Side-chain swaps in a nanobody against the bacterial Veg protein

The target was the bacterial Veg protein, with the sequence: MKNSLSEIRKKIEAHLGEKVRVRANKGRKKIEEKYGVLEETYPCLFTVKIVEAGHKVSYSYAELLTREVEVELCSTRQKIL

The starting nanobody, numbered sequentially along its chain, was: QVQLVESGGGLVQAGGSLRLSCAASGFTGPIYAWWWYRQAPGKEREWVAAISVSDGSTWYADSVKGRFTISRDNAKNTVYLQMNSLKPEDTAVYYCNVNARRPSGGVGDYWGQGTQVTVSA

Predicted complex (target, then binder):
């Protein structure tokens, strides 16, 4: 079955408040990993409060679908998508 | 009705110590994480330390590693920041911040009013 944006949003919402590791492709083959807390969801994006910087960063659900961004629960090591 | 109340700030000489507290009340859902930030005059607010409720993991800004310790008391919904080897550069208003479940659903971001820490040379 195809993943809709609303299905992805529901998966993220199930884990709000949990600690995650976010791996993001920043282009030019630069991969960044950061730890944070899943904070909020919006229709097309979600936010993570990043531990090291203390800032909120947004990621789109489309970035999860294309695997430009991966989100892994620290507690279970399970990827959300 | 939700409150975060910081305490323990004050004036201290360089090399001294202070212990900050932040007590949470009025929350109807669980707190997921506690954060400390600080803001010096004329500067942007910067992150200092964090603790996750789920696994007790702690994180620190490089400028305070080895000198500051964050801890919490589960029974009292209170977080602490033990600040040792204080420097004049640590002078700032220190803010408590929590991530907690909102009554309407989702995770809210809540701030205290701050407590002043002044470190004299």
């Amino acid at each position: 079955m195809k993943n809709s944006l609303s299905e992805i949003r529901k998966k993220i919402e199930a884990h709000l408040g949990e600690k995650v590791r976010v791996r993001a492709n920043k282009g030019r083959k630069k991969i960044e990993e950061k730890y944070g807390v899943l904070e909020e969801t919006y229709p097309c994006l979600f936010t993570v409060k990043i531990v090291e910087a203390g800032h909120k960063v947004s990621y789109s659900y489309a970035e999860l679908l294309t695997r430009e961004v991966e989100v892994e629960l620290c507690s279970t090591r399970q990827k959300i998508l | 009705q939700v409150q975060l109340v910081e305490s323990g700030g004050g004036l201290v000489q360089a090399g001294g110590s202070l212990r900050l507290s932040c007590a949470a009340s009025g929350f109807t859902g669980p707190i997921y994480a506690w954060w400390w930030y600080r803001q010096a005059p004329g500067k942007e607010r910067e992150w200092v330390a964090a603790i996750s409720v789920s696994d007790g993991s702690t994180w620190y800004a490089d400028s305070v590693k080895g000198r500051f310790t964050i801890s919490r008391d589960n029974a009292k919904n209170t977080v602490y920041l033990q600040m040792n080897s204080l420097k004049p550069e640590d002078t700032a208003v220190y803010y408590c911040n929590v991530n907690a479940r909102r009554p309407s659903g989702g995770v809210g971001d809540y701030w205290g009013q701050g407590t002043q820490v002044t470190v004299s040379a």

All structures and effects on binding described here were computed rather than measured.

The V107->I mutant, altered in CDR3, was predicted to bind less tightly than the starting design. The binder's V107 had rested against target L16 and E39. Isoleucine is only one carbon larger, but the mutant could not be placed reliably on the target, so its contacts offered no explanation. The starting design remained the baseline.

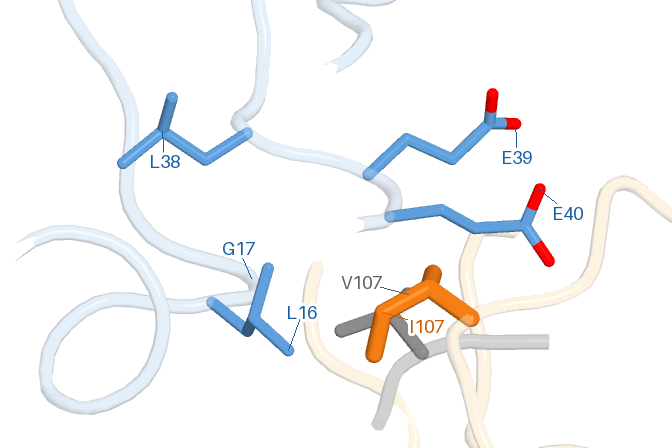
Binder swap V107->I near target L16, E39 and E40, with the old side chain in gray, the new one in orange and target residues in blue. In every panel, a dashed line is a polar contact in that particular model; the discussion ignores those that don't recur across predictions.

With Y32->N/S52->M in place, the binder was expected to bind far more tightly. In CDR1, N32 lay against target G17 as the tyrosine had. In CDR2, S52 had made no lasting contact, whereas the longer, nonpolar M52 reached target K19, V37 and V51. Binder W47 also gained contact with target A53, and binder R101 hydrogen-bonded to the backbone of target L16. Covering this largely hydrophobic strand surface plausibly helped, although neither swap was tested alone. Both entered the baseline.

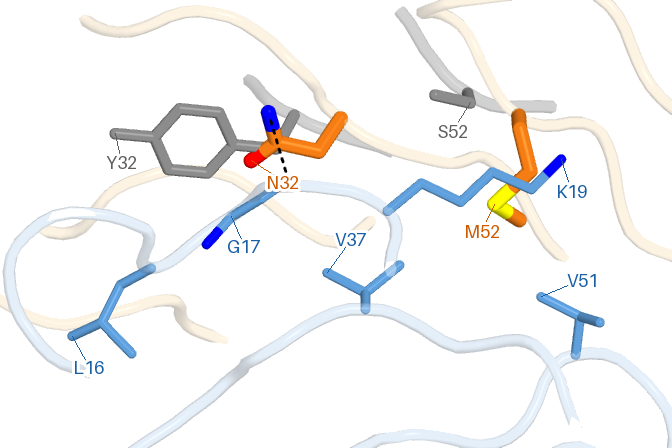
Binder swaps Y32->N/S52->M with target G17, K19, V37 and V51.

D55->E, in CDR2, appeared to leave predicted affinity much lower. The binder's D55 had formed a salt bridge with target K19, but the longer glutamate merely grazed target Y35. Binder S57 lost its hydrogen bond to the same lysine, and several neighboring contacts shifted. Keeping the charge had not kept the pairing, which probably accounted for the drop. The baseline retained D55.

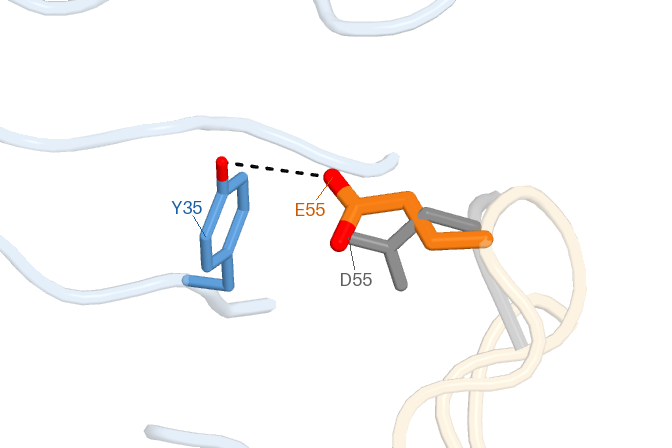
Binder swap D55->E beside target Y35, with the old binder laid onto the new pose.

With S57->F, also in CDR2, the binder's modeled hold on the target loosened. The serine hydroxyl had hydrogen-bonded to target K19, which a phenyl ring cannot do, and F57 found no lasting contact of its own. New packing of binder A50 on target V51 and binder W59 on target E52 apparently did not compensate. The swap was dropped.

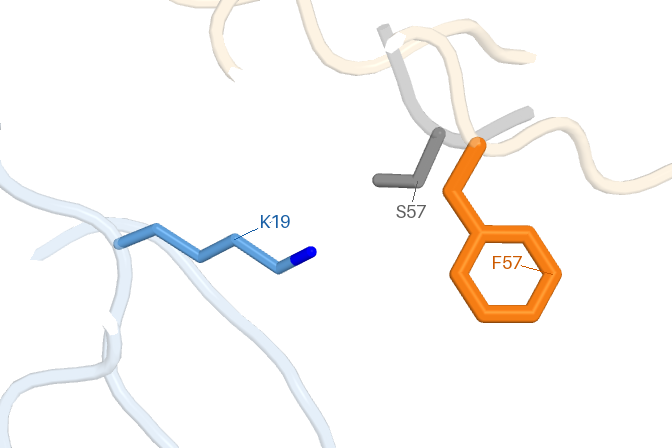
Binder swap S57->F near target K19.

Applied to the baseline, N99->H in CDR3 was predicted to disfavor binding. Histidine preserved the asparagine's hydrogen bond to target E39 and added packing against target E39 and K49, so the local contacts did not explain the decline. Farther away, binder S57 lost its bond to target K19, which may have contributed. The baseline was unchanged.

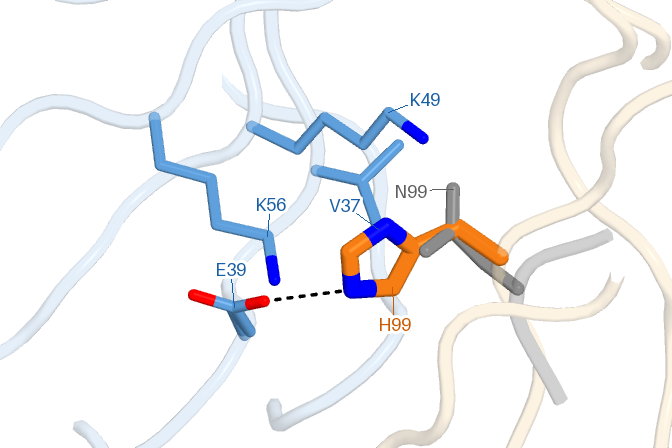
Binder swap N99->H with target V37, E39, K49 and K56.

When N99->L was modeled, the complex was stabilized. Leucine gave up the hydrogen bond to target E39 and instead settled against target V37 and K49. A lysine has a long hydrocarbon stem below its charge, so it can form a nonpolar patch with a nearby valine. Covering that patch seemed to be worth more than the lost bond, and L99 joined the baseline.

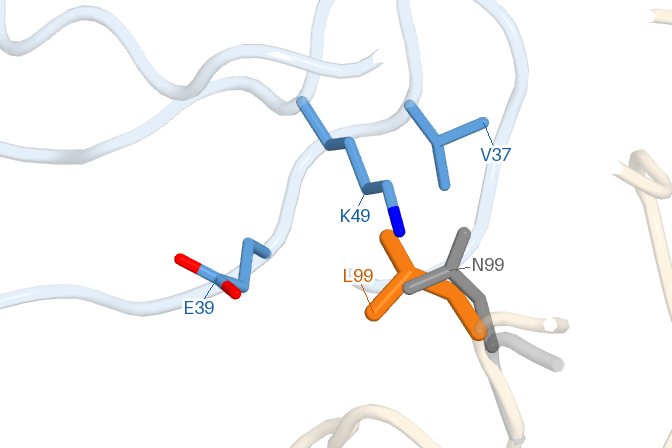
Binder swap N99->L with target V37, E39 and K49.

The L99->W/V107->S mutant was computed to bind far less tightly than the baseline. The bulky W99 lay across target G17, V37 and E39 but no longer met K49. S107 traded the valine's packing on target E39 for a backbone hydrogen bond to target E40, while binder R102 lost its salt bridge to E40. An oversized ring, the loss of a nonpolar side chain, or both could have been responsible. Neither swap was kept.

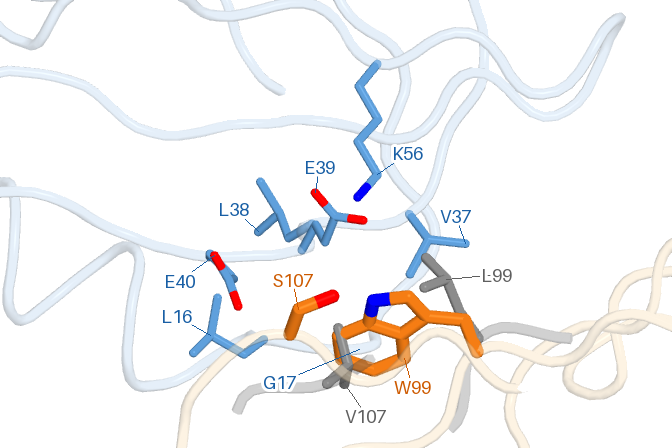
Binder swaps L99->W/V107->S with target G17, V37, E39 and E40.

Once S54->Y/L99->Q was introduced, predicted binding became much looser. In CDR2, S54 had only skimmed target K19, whereas Y54 leaned on target K19 and C74 and hydrogen-bonded to the C74 backbone. Q99 bonded to target E39 and stayed against K49 but left V37. That resembled the histidine mutant and fitted a preference for leucine, though the tyrosine might also have been costly despite its added contacts. Both swaps were set aside.

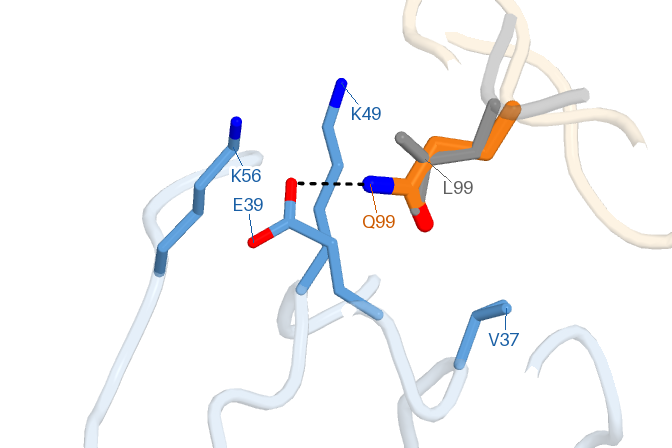
The binder's L99->Q swap with target V37, E39, K49 and K56.

The CDR3 swap D109->I left the computed affinity far lower. The binder's D109 sat close to the like charge of target E39, but it also formed salt bridges with target K49 and K56. Isoleucine removed the repulsion and both bridges, and scarcely reached E39. A new hydrogen bond from binder Y37 to target K49 did not rescue it. The two lysines seemed to matter more than the neighboring acid, and D109 stayed.

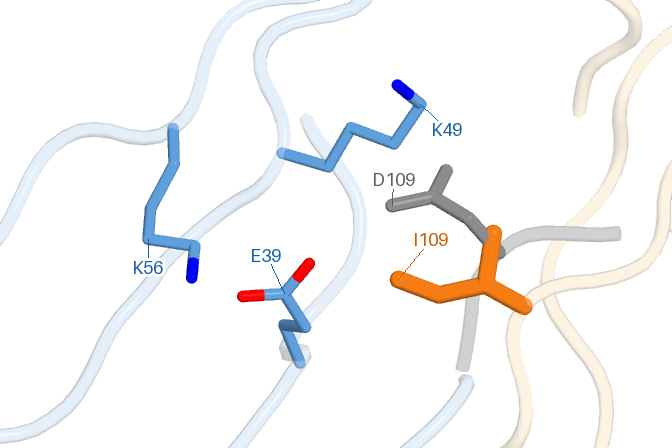
Binder swap D109->I with target E39, K49 and K56.

With N97->M/L99->S, both in CDR3, the binder's predicted grip weakened. N97 had hydrogen-bonded to target K49, which methionine only brushed. The small S99 gave up the leucine's packing on target V37 and K49, and binder W35 lost its hydrogen bond to the backbone of target V51. Each swap removed a contact with K49, so either could have contributed. The baseline stood.

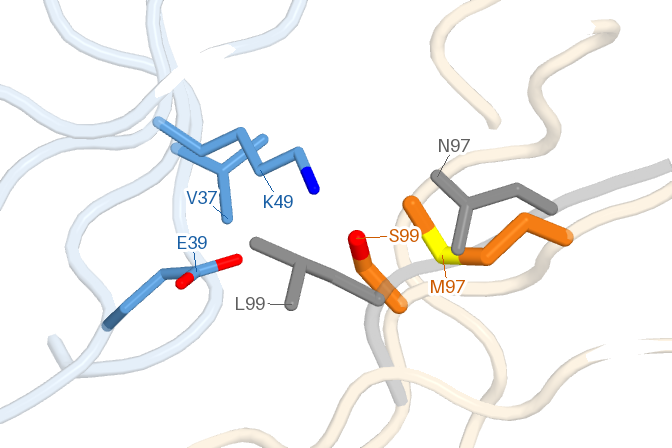
Binder swaps N97->M/L99->S with target V37, E39 and K49.

M52->Y was roughly neutral for predicted binding. Where the binder's methionine had lain against target K19 and V51, tyrosine packed on target E18, K19 and V37 and hydrogen-bonded to the backbone of G17 and K19. The position evidently had room for a ring, and the new contacts may simply have offset the departure from V51. M52 was retained.

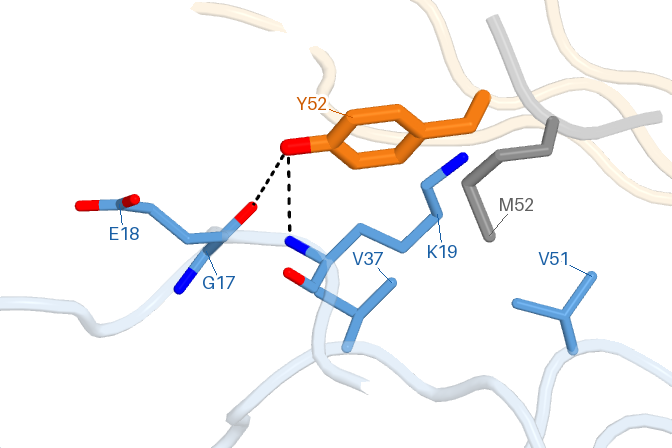
Binder swap M52->Y with target G17, E18, K19, V37 and V51.

When R102->P/V107->R was modeled, the complex was strongly destabilized. Proline removed the salt bridge between binder R102 and target E40 and made no lasting contact. R107 lay against target E39 as valine had, without forming a salt bridge to it. Proline also restricts the backbone and might have disturbed CDR3, but the two effects could not be separated. The pair was discarded.

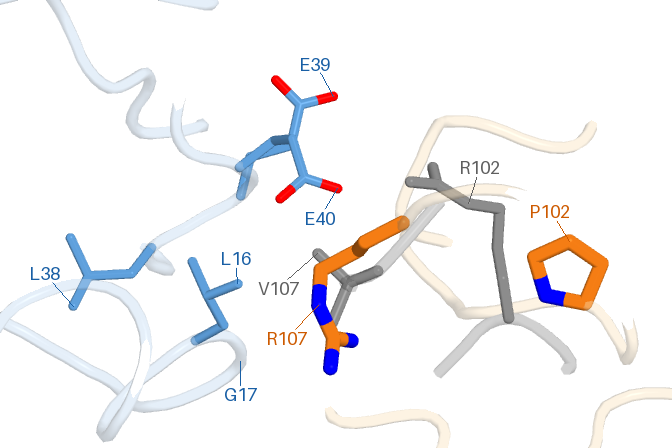
Binder swaps R102->P/V107->R with target L16, E39 and E40.

The D55->E/R102->Y mutant was expected to bind less tightly than the baseline. Neither new side chain held on to the target, so the salt bridges from binder D55 to target K19 and from binder R102 to target E40 both disappeared. Binder N32 and S54 picked up contacts with K19, and binder M52 with target Y35, but these seemingly fell short of replacing the charge pairs. Neither swap was carried forward.

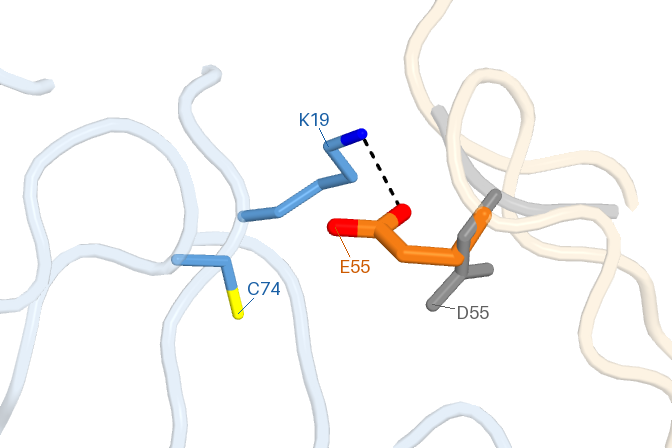
The binder's D55->E swap near target K19 and C74.

With M52->L/N97->Y in place, the binder was predicted to bind much more loosely. Binder M52 had covered target K19 and V51, and binder N97 had hydrogen-bonded to target K49. No trustworthy arrangement of the mutant complex emerged, so there were no new contacts to compare and no way to apportion the loss. The baseline kept both original residues.

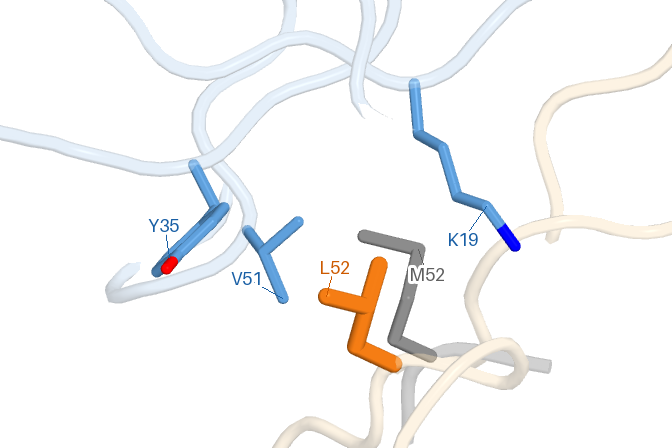
The binder's M52->L swap near target K19, Y35 and V51.

A33->V/V107->M appeared to raise the predicted affinity. In CDR1, A33 had hardly reached target V37, whereas valine packed against both V37 and V51. In CDR3, M107 extended the valine's contact with target E39 to L16 and G17. Binder S54 gained a hydrogen bond to target K19, while binder M52 left target V51 and binder D55 and R102 lost their salt bridges. The wider nonpolar coverage from the pair probably outweighed those losses, and both swaps entered the baseline.

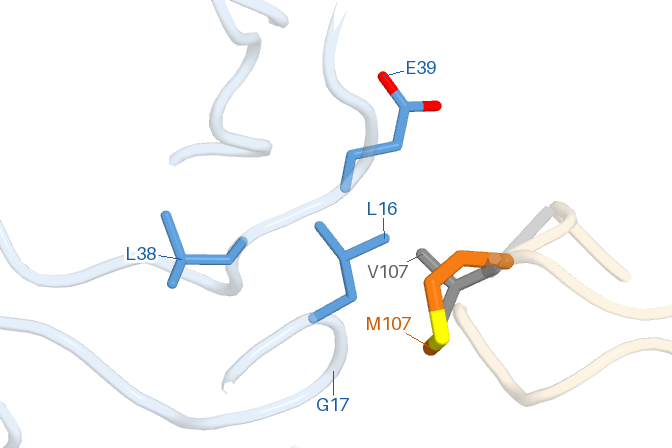
The binder's V107->M swap with target L16, G17, L38 and E39.

With N97->Y alone, the modeled hold on the target loosened sharply. Tyrosine pressed against target K49 instead of hydrogen-bonding to it, and binder D109 lost its salt bridges to target K49 and K56. The large ring seemed to disrupt the polar network around these lysines, which may also have happened in the earlier mutant carrying Y97. N97 stayed.

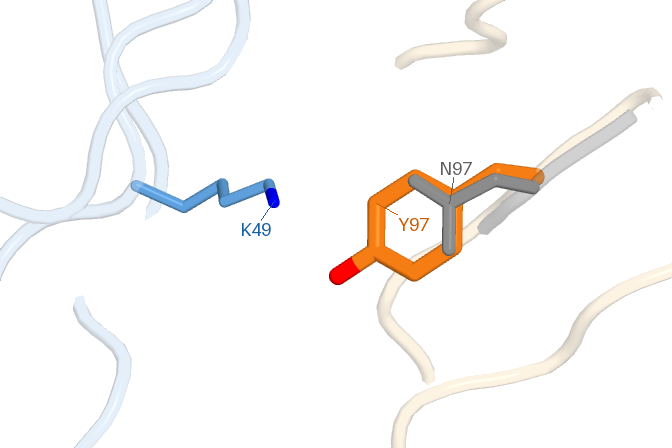
Binder swap N97->Y with target K49.

Applied to the baseline, M52->F/L99->N was predicted to disfavor binding strongly. F52 kept the methionine's contact with target K19 and exchanged target Y35 for G36 and V51. N99 only grazed target V37, E39 and K49, all of which leucine had covered. Binder Y37 gained hydrogen bonds, but binder V33 lost its packing on target V51 and binder W35 its bond to that residue's backbone. The result fitted the earlier advantage of leucine over asparagine, without clearing the phenylalanine. Both swaps were dropped.

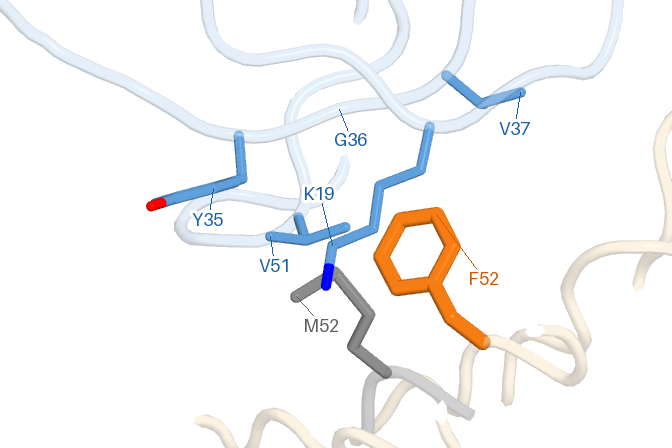
The binder's M52->F swap with target K19, Y35, G36 and V51.

When S54->Q/W59->R was modeled in CDR2, the complex was greatly destabilized. Binder S54 had hydrogen-bonded to target K19, and binder W59 had lain over target V51 and E52. Replacing a broad aromatic face with a flexible, charged chain might have been costly, but the mutant's placement was too uncertain to confirm this. The baseline was unchanged.

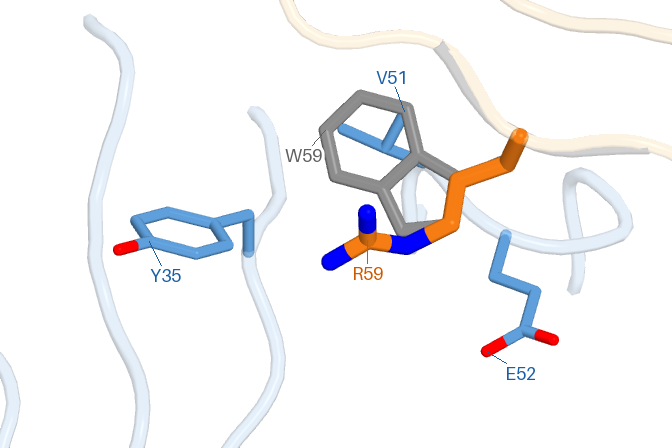
The binder's W59->R swap near target Y35, V51 and E52, with the mutant laid onto the earlier design's pose.

The D55->E mutant of the current baseline was predicted to bind more tightly. Here the binder's D55 had no lasting contact, and the longer glutamate reached target K19, packing against it and restoring the salt bridge. Binder S54 gave up its bond to K19, and binder A50 gained contact with target V51. Earlier, this swap had broken an existing bridge, whereas now it supplied a missing one, which probably explained the reversal. E55 was kept.

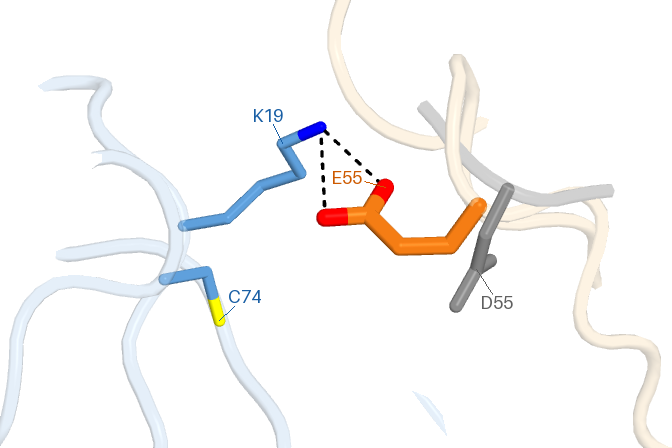
Binder swap D55->E with target K19 and C74.

The best design overall carried Y32->N/A33->V/S52->M/D55->E/N99->L/V107->M. It had a confidently modeled interface and was predicted to bind far more tightly than the starting design.

Its sequence was: QVQLVESGGGLVQAGGSLRLSCAASGFTGPINVWWWYRQAPGKEREWVAAIMVSEGSTWYADSVKGRFTISRDNAKNTVYLQMNSLKPEDTAVYYCNVLARRPSGGMGDYWGQGTQVTVSA

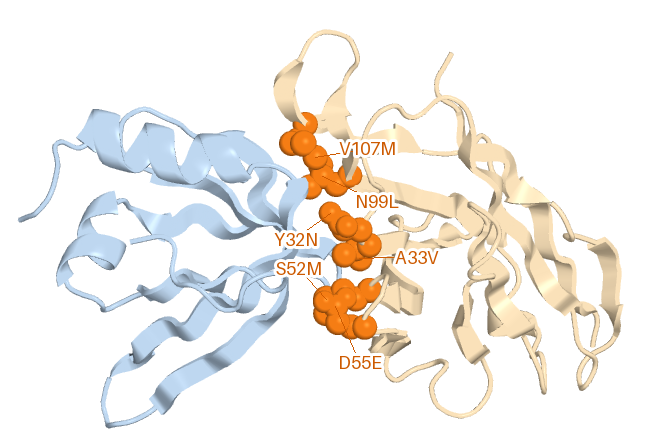
The whole final complex, with the target in pale blue, the binder in pale orange and the side chains that differ from the start as orange spheres.

Overall, the predictions favored nonpolar side chains of moderate size over the target's strands. Leucine at binder position 99 covered target V37, E39 and K49, and every mutant that replaced it fared worse. Binder V33 on target V37 and V51, M107 on target L16, G17 and E39, and M52 on target K19, Y35 and V51 followed the same pattern, though each arrived in a pair of swaps. Tyrosine served about as well at position 52. Binder W35, W47 and W59 supplied aromatic cover from target V51 to G54, while binder N32 and R101 hydrogen-bonded to the backbone of target G17 and L16.

The predictions also favored polar partners for the target's lysines: a compact hydrogen-bonding asparagine at binder position 97 for K49, aspartate at 109 for K49 and K56, and an acid at 55 whose length suited its surroundings well enough to reach K19. They argued against a bulky ring at binder position 57 or 97, a polar or oversized residue at 99, and removing the charge at 109 to escape repulsion from target E39.